# A minibinder for a gamma-glutamyl-gamma-aminobutyrate hydrolase family protein

A phenylalanine, set among leucine and isoleucine side chains on a helix near the C-terminus, marks the binding site on this target, a gamma-glutamyl-gamma-aminobutyrate hydrolase family protein from Acidaminococcus intestini. Every structure and binding effect described here is computed, not measured.

Target sequence: MALLEKVDGILISGGHDIDPLRYGARPMPYCGRIVPERDEYDLTIFHYGYEHKLPMLGICRGIQIMNVAMGGTVYQDLGQEAHLTHRYMGDMAPKNYPSHETLFSSGSLLHTIFGDKIRTNSFHHQGVCEPGKNVTITALAEDQAVEGIEITGGASFIVGVQWHPEMMFDAPEQLKLFQAFINSCKKNN

Starting binder, 63 residues: MSEELRRRVRLYKVGETLVLAIKGGLTDEEVEEVAKRMSRVLAPFVDEPPESWNEEVLERFYQ

The predicted pose of the binder on its target:
């Protein structure tokens, strides 16, 4: 708690799969490696940020953690549980490869940042299933996979994205998400 | 990163989570610089576990 006294923004990055018990699911053989202690810590920090009105950004695993923190659920494997594939090229293409279109809901923060649609990379096998309390799905892939969420009830900027904008180094528009996050952090000062 | 900007913008690790502190205002150019540095810190660890964040990697934010 003392270390968070001088916090103006929180970023939850990618990582291992989320422990299915955290969202009430039975662990299945197709769930990847989990680190339950990491999940507990990330959920604790998210709840602190939510309660204290801190801007938050989640990337890849981070969008799923945010949703679970609000009571939502995760597909343990998109292929097995939703018949979707979002690990398109895997190791076969550069990590900045624009695998598919991502479409944004009118009126959302993500739409303000990116417009109607952009192309994004994709190398994830889990995804948001049921949105939690105050979670709005604001970005979808062409195949309806969740690519973005926005959360109300805390700070004005609590945004999660499923893709990896940090790896889209040849697409300047991807920086806009980080710029919006940085701008939201300075508002709390 | 200039010494002046470094005094106003700090990136920390708390457990496996990145936290940001910003003192004072930032110009649009400074926001862009900080955003690029944040993106650069994240990129090498797209597939890495959270526990792979270390002080040397976070220091690159300022370099």
């Amino acid at each position: 708690m003392a270390l968070l006294e001088k916090v103006d923004g929180i970023l939850i990055s990618g990582g291992h799969d989320i422990d299915p018990l955290r969202y009430g699911a039975r662990p299945m053989p197709y769930c990847g490696r989990i680190v339950p202690e990491r999940d507990e810590y990330d959920l604790t920090i998210f709840h602190y940020g939510y309660e204290h009105k801190l801007p938050m950004l989640g990337i890849c695993r981070g969008i799923q953690i945010m949703n679970v923190a609000m009571g939502g659920t995760v597909y343990q494997d998109l292929g097995q549980e939703a018949h979707l594939t979002h690990r398109y090229m895997g190791d076969m293409a550069p990590k900045n490869y624009p695998s598919h279109e991502t479409l944004f809901s009118s009126g959302s923060l993500l739409h303000t940042i990116f417009g109607d649609k952009i192309r994004t990379n994709s190398f994830h096998h889990q995804g948001v299933c049921e949105p939690g309390k105050n979670v709005t799905i604001t970005a979808l892939a062409e195949d309806q996979a969740v690519e973005g969420i926005e959360i109300t009830g805390g700070a004005s900027f609590i945004v999660g994205v499923q893709w990896h904008p940090e790896m889209m180094f040849d697409a300047p528009e991807q920086l806009k998400l980080f710029q919006a996050f940085i701008n939201s952090c300075k508002k709390n000062n | 990163m200039s010494e002046e900007l470094r005094r106003r913008v700090r990136l920390y690790k708390v457990g496996e989570t990145l936290v940001l502190a910003i003192k004072g205002g930032l110009t649009d150019e400074e926001v862009e610089e900080v955003a690029k540095r944040m993106s650069r810190v994240l990129a090498p660890f797209v597939d890495e576990p959270p526990e792979s964040w270390n002080e040397e990697v976070l220091e690159r934010f300022y370099q």

That phenylalanine is target F178, and the binder's second helix lies across it. Alongside, the binder's second strand pairs through its backbone with target D8, G9 and L11. Each design mutates the template, meaning the best binder so far, and is compared with it.

## 1. I22Q

Binder I22, on the second strand, rests against target C185 and makes backbone hydrogen bonds to target D8 and N189. I22Q is predicted to compromise binding and is dropped. Glutamine keeps only the bond to D8. A polar amide is probably a poor substitute for a branched hydrocarbon beside the largely nonpolar cysteine.

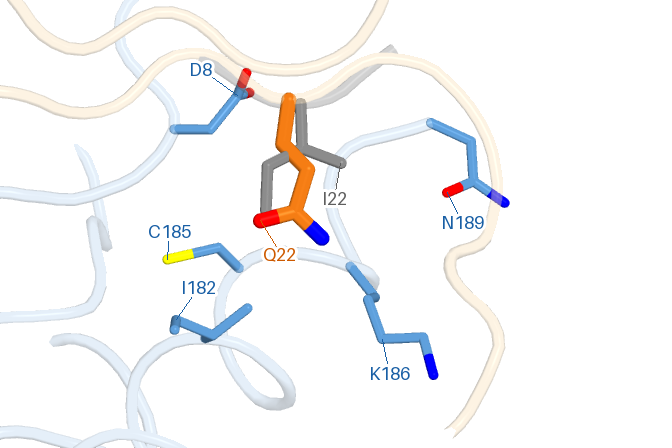
I22Q near target D8, C185 and N189, with the old side chain gray, the new one orange and target residues blue. Dashes in these pictures mark polar contacts in a single prediction; only those that persist from model to model count as bonds in the text.

## 2. A43V

Binder A43, on the second helix, touches target E166. With A43V, predicted binding is about unchanged, and the template stays. Valine also reaches target M167, while binder G15 loses a backbone hydrogen bond to target Y41. There seems to be room for a little more bulk, but no reward for it.

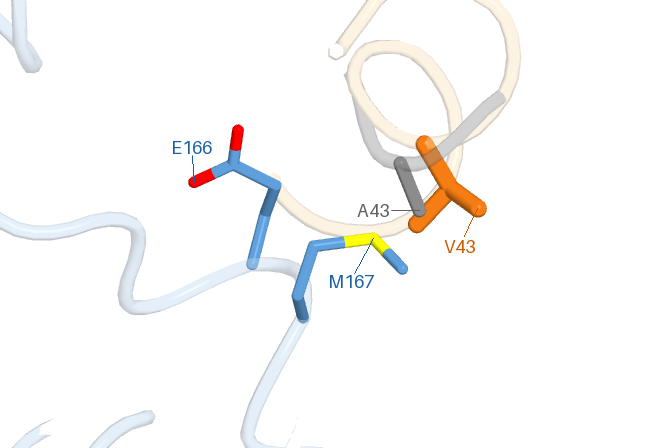
A43V beside target E166 and M167.

## 3. Y12E, A35L and A43F

Binder Y12, on the first strand, grazes target K6. On the second helix, A35 sits against target L175, F178 and Q179, and A43 against target E166. Judged against the template, the modelled hold of Y12E with A35L and A43F is far looser, and the design is discarded.

No reliable bound arrangement emerges, so there are no new contacts to read. Enlarging two inward-facing alanines could keep the helix from seating, but the new charge at position 12 may also contribute.

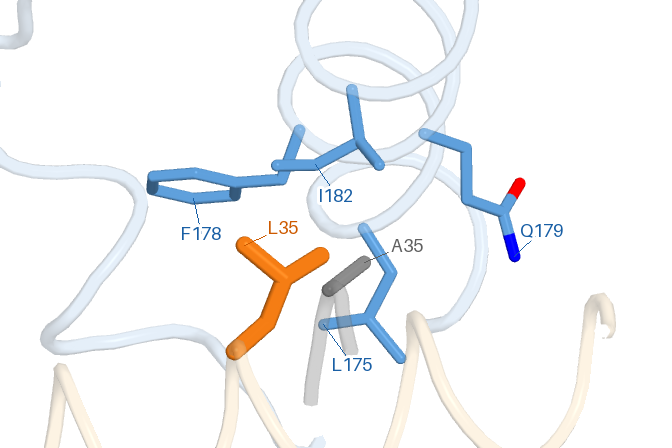
A35L with target L175, F178, Q179 and I182.

## 4. S39A

Binder S39, in the middle of the second helix, faces target E166 and F178. S39A is predicted to boost binding, and this design becomes the template.

Alanine keeps both neighbors and adds target F169, which binder R40 now touches too. The serine has no hydrogen bond to the target, so removing its hydroxyl probably spares the cost of burying a polar group beside aromatic rings. Alanine also favors a helix more than serine does.

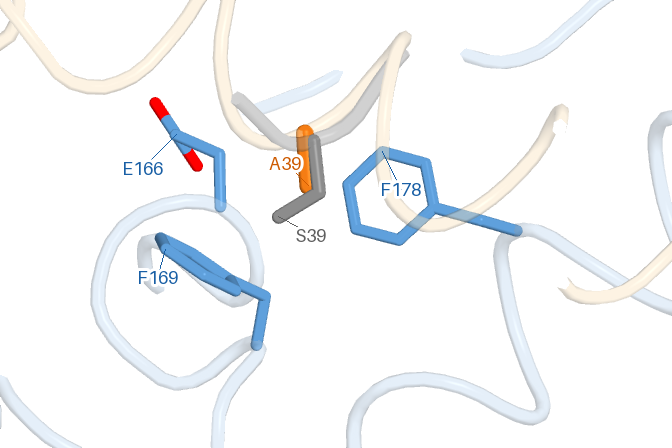
S39A among target E166, F169 and F178.

## 5. A35G

The methyl of binder A35 meets target L175, F178 and Q179. After A35G, computed binding stays about level, and alanine is retained. Glycine only brushes target F178 and I182, but binder E32 now contacts target Q179 and binder M38 contacts target I182. These neighbors may compensate for the missing methyl.

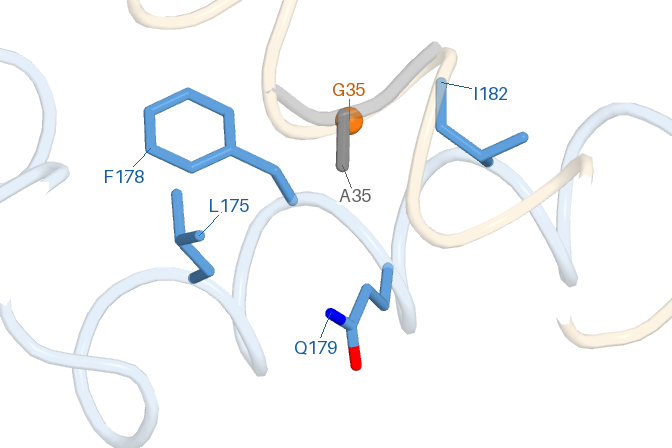
A35G opposite target L175, F178, Q179 and I182.

## 6. K13P, V14L and T27S

Binder V14, on the first strand, leans on target I45, while the adjacent K13 and the loop residue T27 have no lasting target contact. With K13P, V14L and T27S together, the predicted hold is firmer. All three enter the template, joining S39A.

Leucine still meets I45, and P13 and S27 remain clear of the target. Binder V46 gains contact with target K95, but binder T17 loses its hydrogen bond to target D42. The contacts do not explain the gain. Leucine may fit better, or proline may stiffen the backbone, but no mutation can be credited alone.

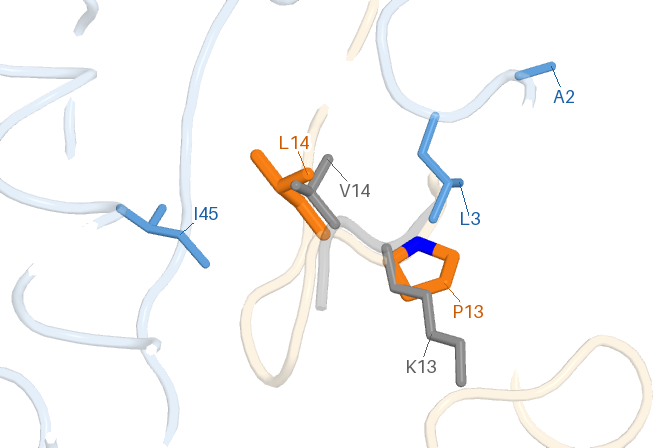
V14L and K13P near target A2, L3 and I45.

## 7. M38L

Binder M38 reaches from the second helix to target L11, F178 and F181. M38L appears neutral for predicted binding and is not adopted. Leucine touches the same residues, suggesting that this hydrophobic hollow accepts either medium-sized nonpolar side chain and has no special need for sulfur.

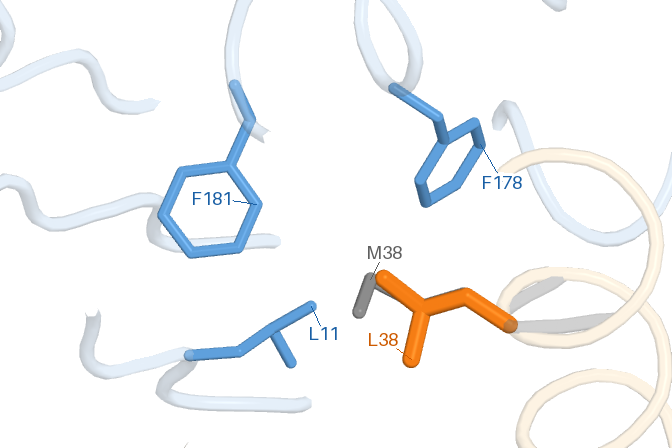
M38L against target L11, F178 and F181.

## 8. E4D

Binder E4 lies on the first helix, with no persistent target contact. E4D leaves expected binding essentially where it was, so the template stands. Aspartate makes no steady contact either, and shortening an acid away from the interface presumably changes little that the target can sense.

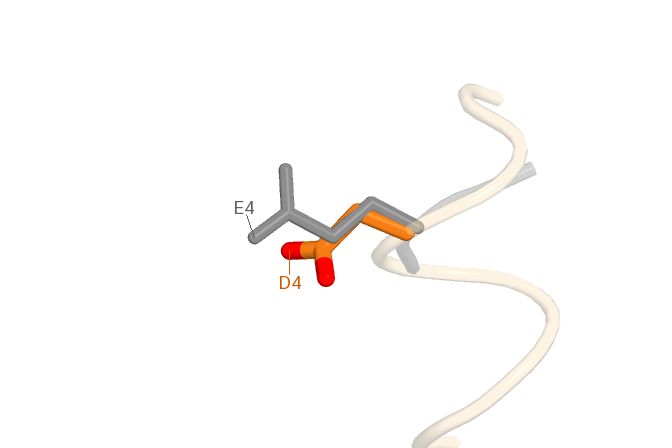
E4D, with no target residue close enough to draw.

## 9. D47E

Binder D47, in the loop after the second helix, forms a salt bridge with target K95. The D47E variant's modelled hold is neither firmer nor looser, and aspartate stays. Glutamate still touches the lysine, but the salt bridge is gone. The exact pairing seems to be worth little, as is common where water competes for charges.

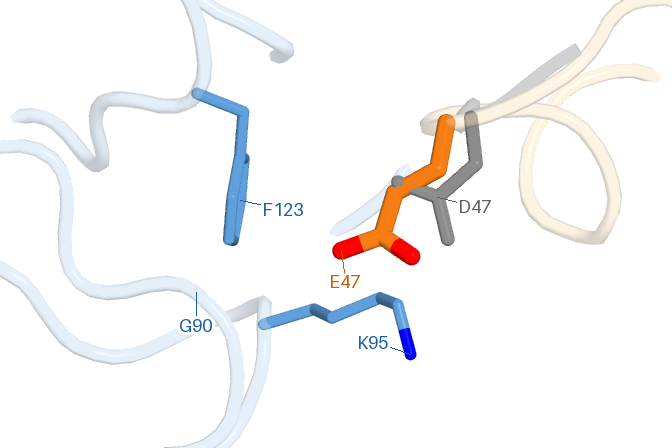
D47E near target G90, K95 and F123.

## 10. L20Y, A39Y and P49L

Binder L20 pairs its backbone with target D8 and G9 and lays its side chain on target I182 and C185. Binder A39 meets target E166, F169 and F178, and the loop residue P49 meets target G15, H16 and R38. Together, L20Y, A39Y and P49L are predicted to compromise binding severely, and none is kept.

Y20 preserves the strand pairing but trades I182 and C185 for target L11. Y39 loses F169, and L49 shifts to target S13, G14 and G15. The tyrosines plausibly crowd the interface, though losing proline's rigidity could also matter.

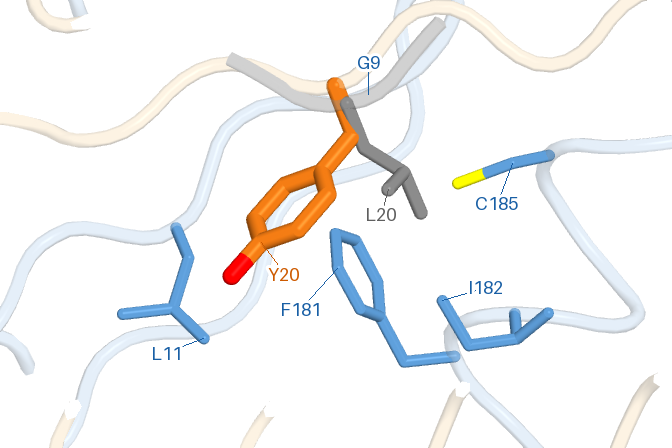
L20Y with target G9, L11, F181, I182 and C185.

## 11. L14I

Binder L14 rests on target I45. With L14I, computed binding holds about steady, and the template is unchanged. Isoleucine keeps that contact, while binder T17 regains its hydrogen bond to target D42 and binder L42 slips off target F178. The surface at I45 seems indifferent to where the side chain branches.

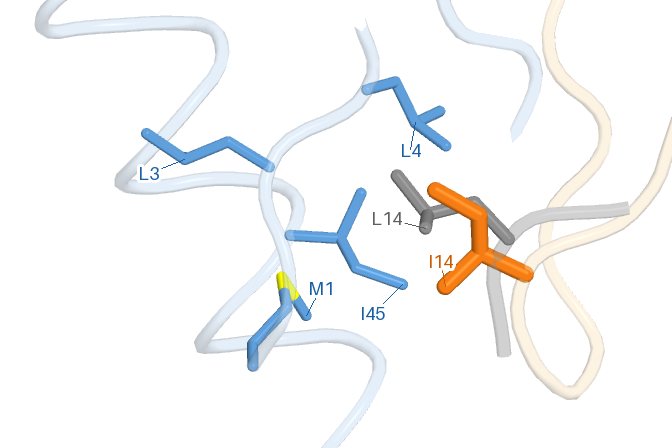
L14I near target M1, L3, L4 and I45.

## 12. E16M

Binder E16, in the turn between the strands, lies against target R38. Next to the template, E16M has a comparable predicted hold and is not carried forward. Methionine stays on R38, and its backbone forms hydrogen bonds with target S13 and D42. Binder M38, however, leaves target F178, so gains may offset losses. A negative charge here seems dispensable.

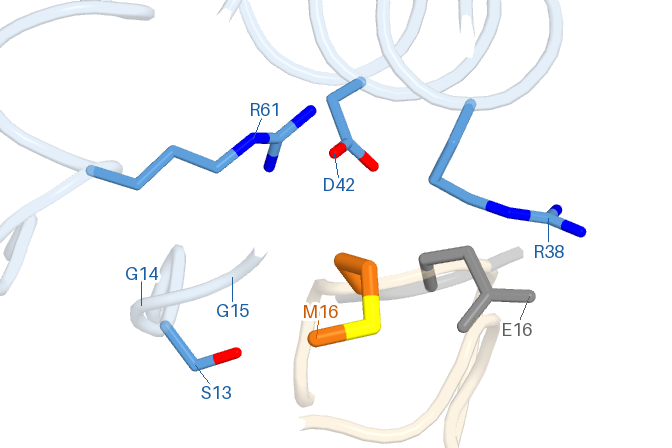
E16M with target S13, R38 and D42 among its neighbors.

## 13. A21E, E32K and L42Y

Binder A21, on the second strand, skims target K6 and D8. On the second helix, E32 lightly touches target L175 and Q179, while L42 nestles against target L11, E166 and F178. The combination of A21E, E32K and L42Y is predicted to weaken binding and is set aside.

E21 now contacts K6, and K32 only grazes Q179. Y42 gives up F178 and reaches target S13. A salt bridge appears between binder K36 and target D170, but binder A35 loses target L175. A tyrosine too large and polar for leucine's place is a plausible cause, though it is not tested alone.

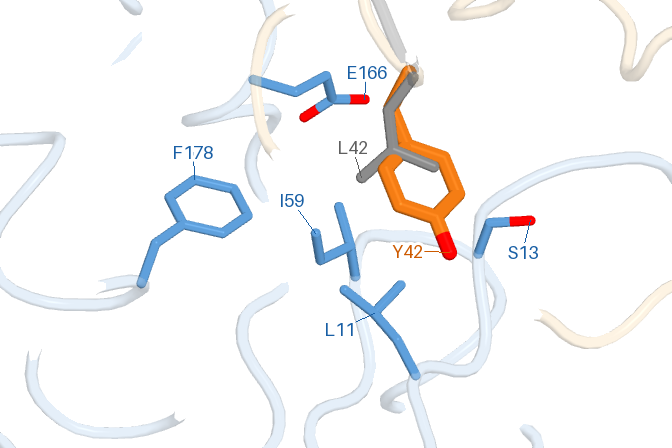
L42Y among target L11, S13, I59, E166 and F178.

## 14. K36R

Binder K36, on the second helix, lies along target L175. K36R makes little difference to predicted binding, so lysine remains. Arginine keeps the same contact, probably because both residues offer the leucine a stretch of methylene groups while their charged tips can stay in water.

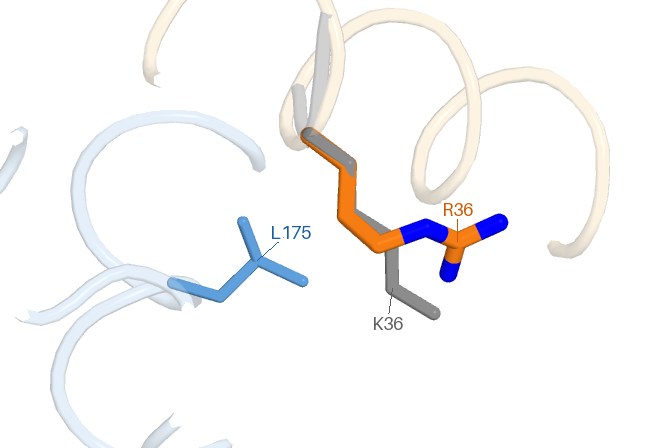
K36R beside target L175.

## 15. L26F

Binder L26, in the loop before the second helix, makes a backbone hydrogen bond to target K186. The L26F variant's expected hold matches the template's, and it is not adopted. Phenylalanine keeps the bond and adds side-chain contact with K186. Resting a ring on a flexible lysine probably buries too little to matter.

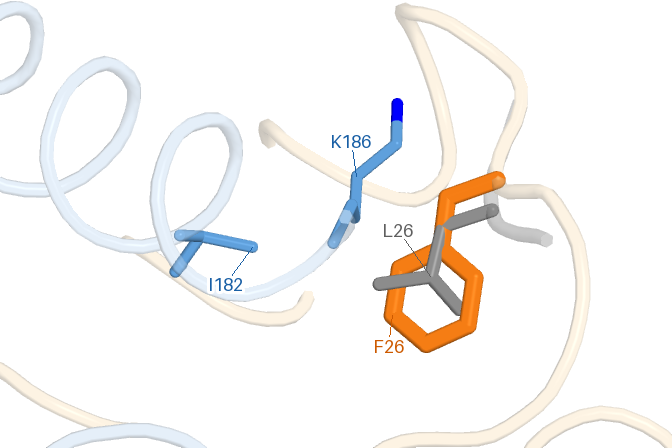
L26F near target I182 and K186.

## 16. E16P, K23R and K36E

Binder E16 contacts target R38, the loop residue K23 brushes target N189, and K36 lies on target L175. E16P, K23R and K36E are together predicted to be neutral, leaving the template in place.

P16 touches R38 and target Y41, R23 only skims target K6 and N189, and E36 stays on L175. Binder R40 gains a salt bridge to target D170, while binder L42 loses target F178. Unless effects cancel, the sign of the charge at position 36 matters little.

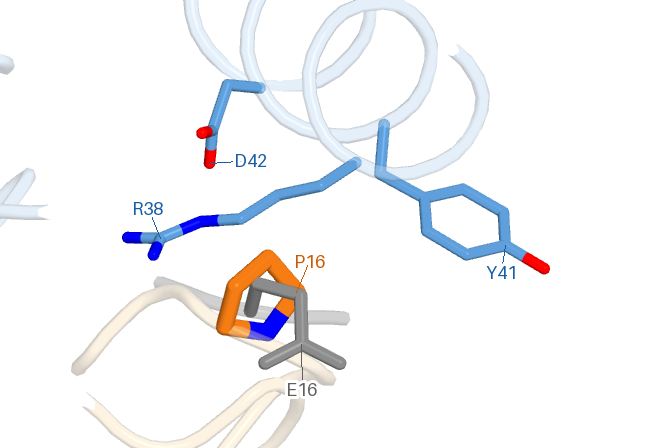
E16P with target R38, Y41 and D42.

## 17. E16P, M38L and L58V

Binder E16 adjoins target R38, and M38 sits against target L11, F178 and F181. L58, on the third helix, has no regular target contact. With E16P, M38L and L58V, modelled binding is much the same, and the template is retained.

P16 touches target R38, Y41 and D42 and makes a backbone hydrogen bond to target S13. L38 keeps methionine's partners, and V58 stays off the target. Extra contacts at the turn again bring no net gain.

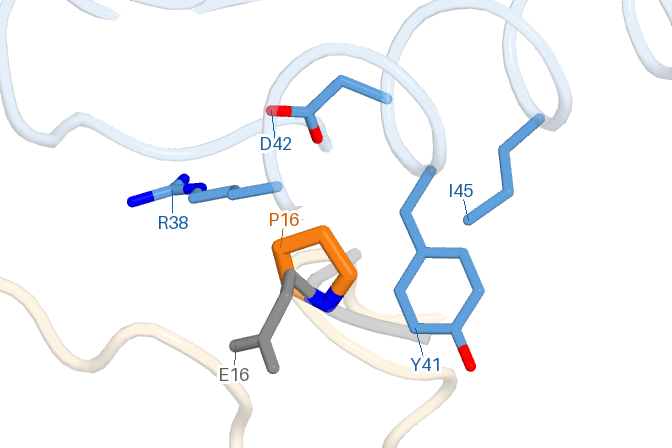
E16P near target R38, Y41, D42 and I45.

## 18. E16D, A35T and A39H

Binder E16 meets target R38. Binder A35 faces target L175, F178 and Q179, and A39 faces target E166, F169 and F178. With E16D, A35T and A39H, the predicted hold is far looser, and the mutations are discarded.

D16 forms a salt bridge with R38 and backbone hydrogen bonds with target S13, but sits close to the like charge of target D42. T35 loses L175, H39 loses both phenylalanines, and binder M38 comes away from target L11 and F178. Larger, polar side chains probably pry the helix off its hydrophobic bed, although the repulsion at D16 may share the blame.

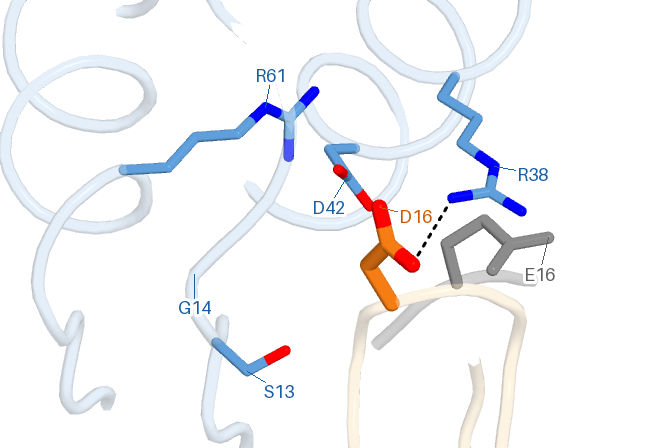
E16D among target S13, G14, R38, D42 and R61.

## What this target wants from a binder

The best binder overall is design 6, carrying K13P, V14L, T27S and S39A. It is predicted to bind better than the starting sequence, and its interface is modelled with confidence.

Final binder: MSEELRRRVRLYPLGETLVLAIKGGLSDEEVEEVAKRMARVLAPFVDEPPESWNEEVLERFYQ

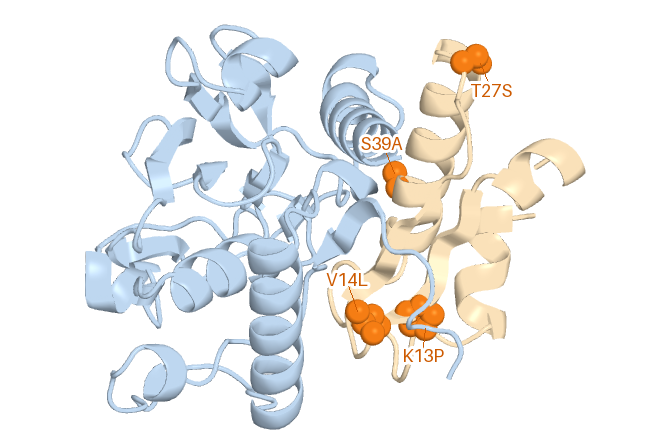
The final complex, with the target pale blue, the binder pale orange and side chains that differ from the start as orange spheres.

The predictions favor a binder strand whose backbone, at positions 18, 20 and 22, bonds with target L11, G9 and D8. Aliphatic side chains suit this region: leucine at 20 and isoleucine at 22 cover target C185, and leucine or isoleucine at 14 meets target I45. Glutamine at 22 is disfavored.

They also favor a nonpolar helix face over target F178. Binder V31 and V34 cover target I182, methionine or leucine at 38 reaches target L11 and F181, and leucine at 42 lies between target L11, E166 and F178. Small residues complete the face: alanine or glycine at 35, alanine or valine at 43, and alanine at 39, the only position where a lone mutation improves predicted binding.

Larger or polar residues at 35 and 39, and aromatic rings at 20, 42 and 43, are best avoided, with the caveat that most of this evidence comes from combined mutations. Binder positions 16, 26, 36 and 47 are more forgiving, but changes there bring no predicted gain. Designs that add a salt bridge fare no better, and the predictions favor preserving the close nonpolar fit.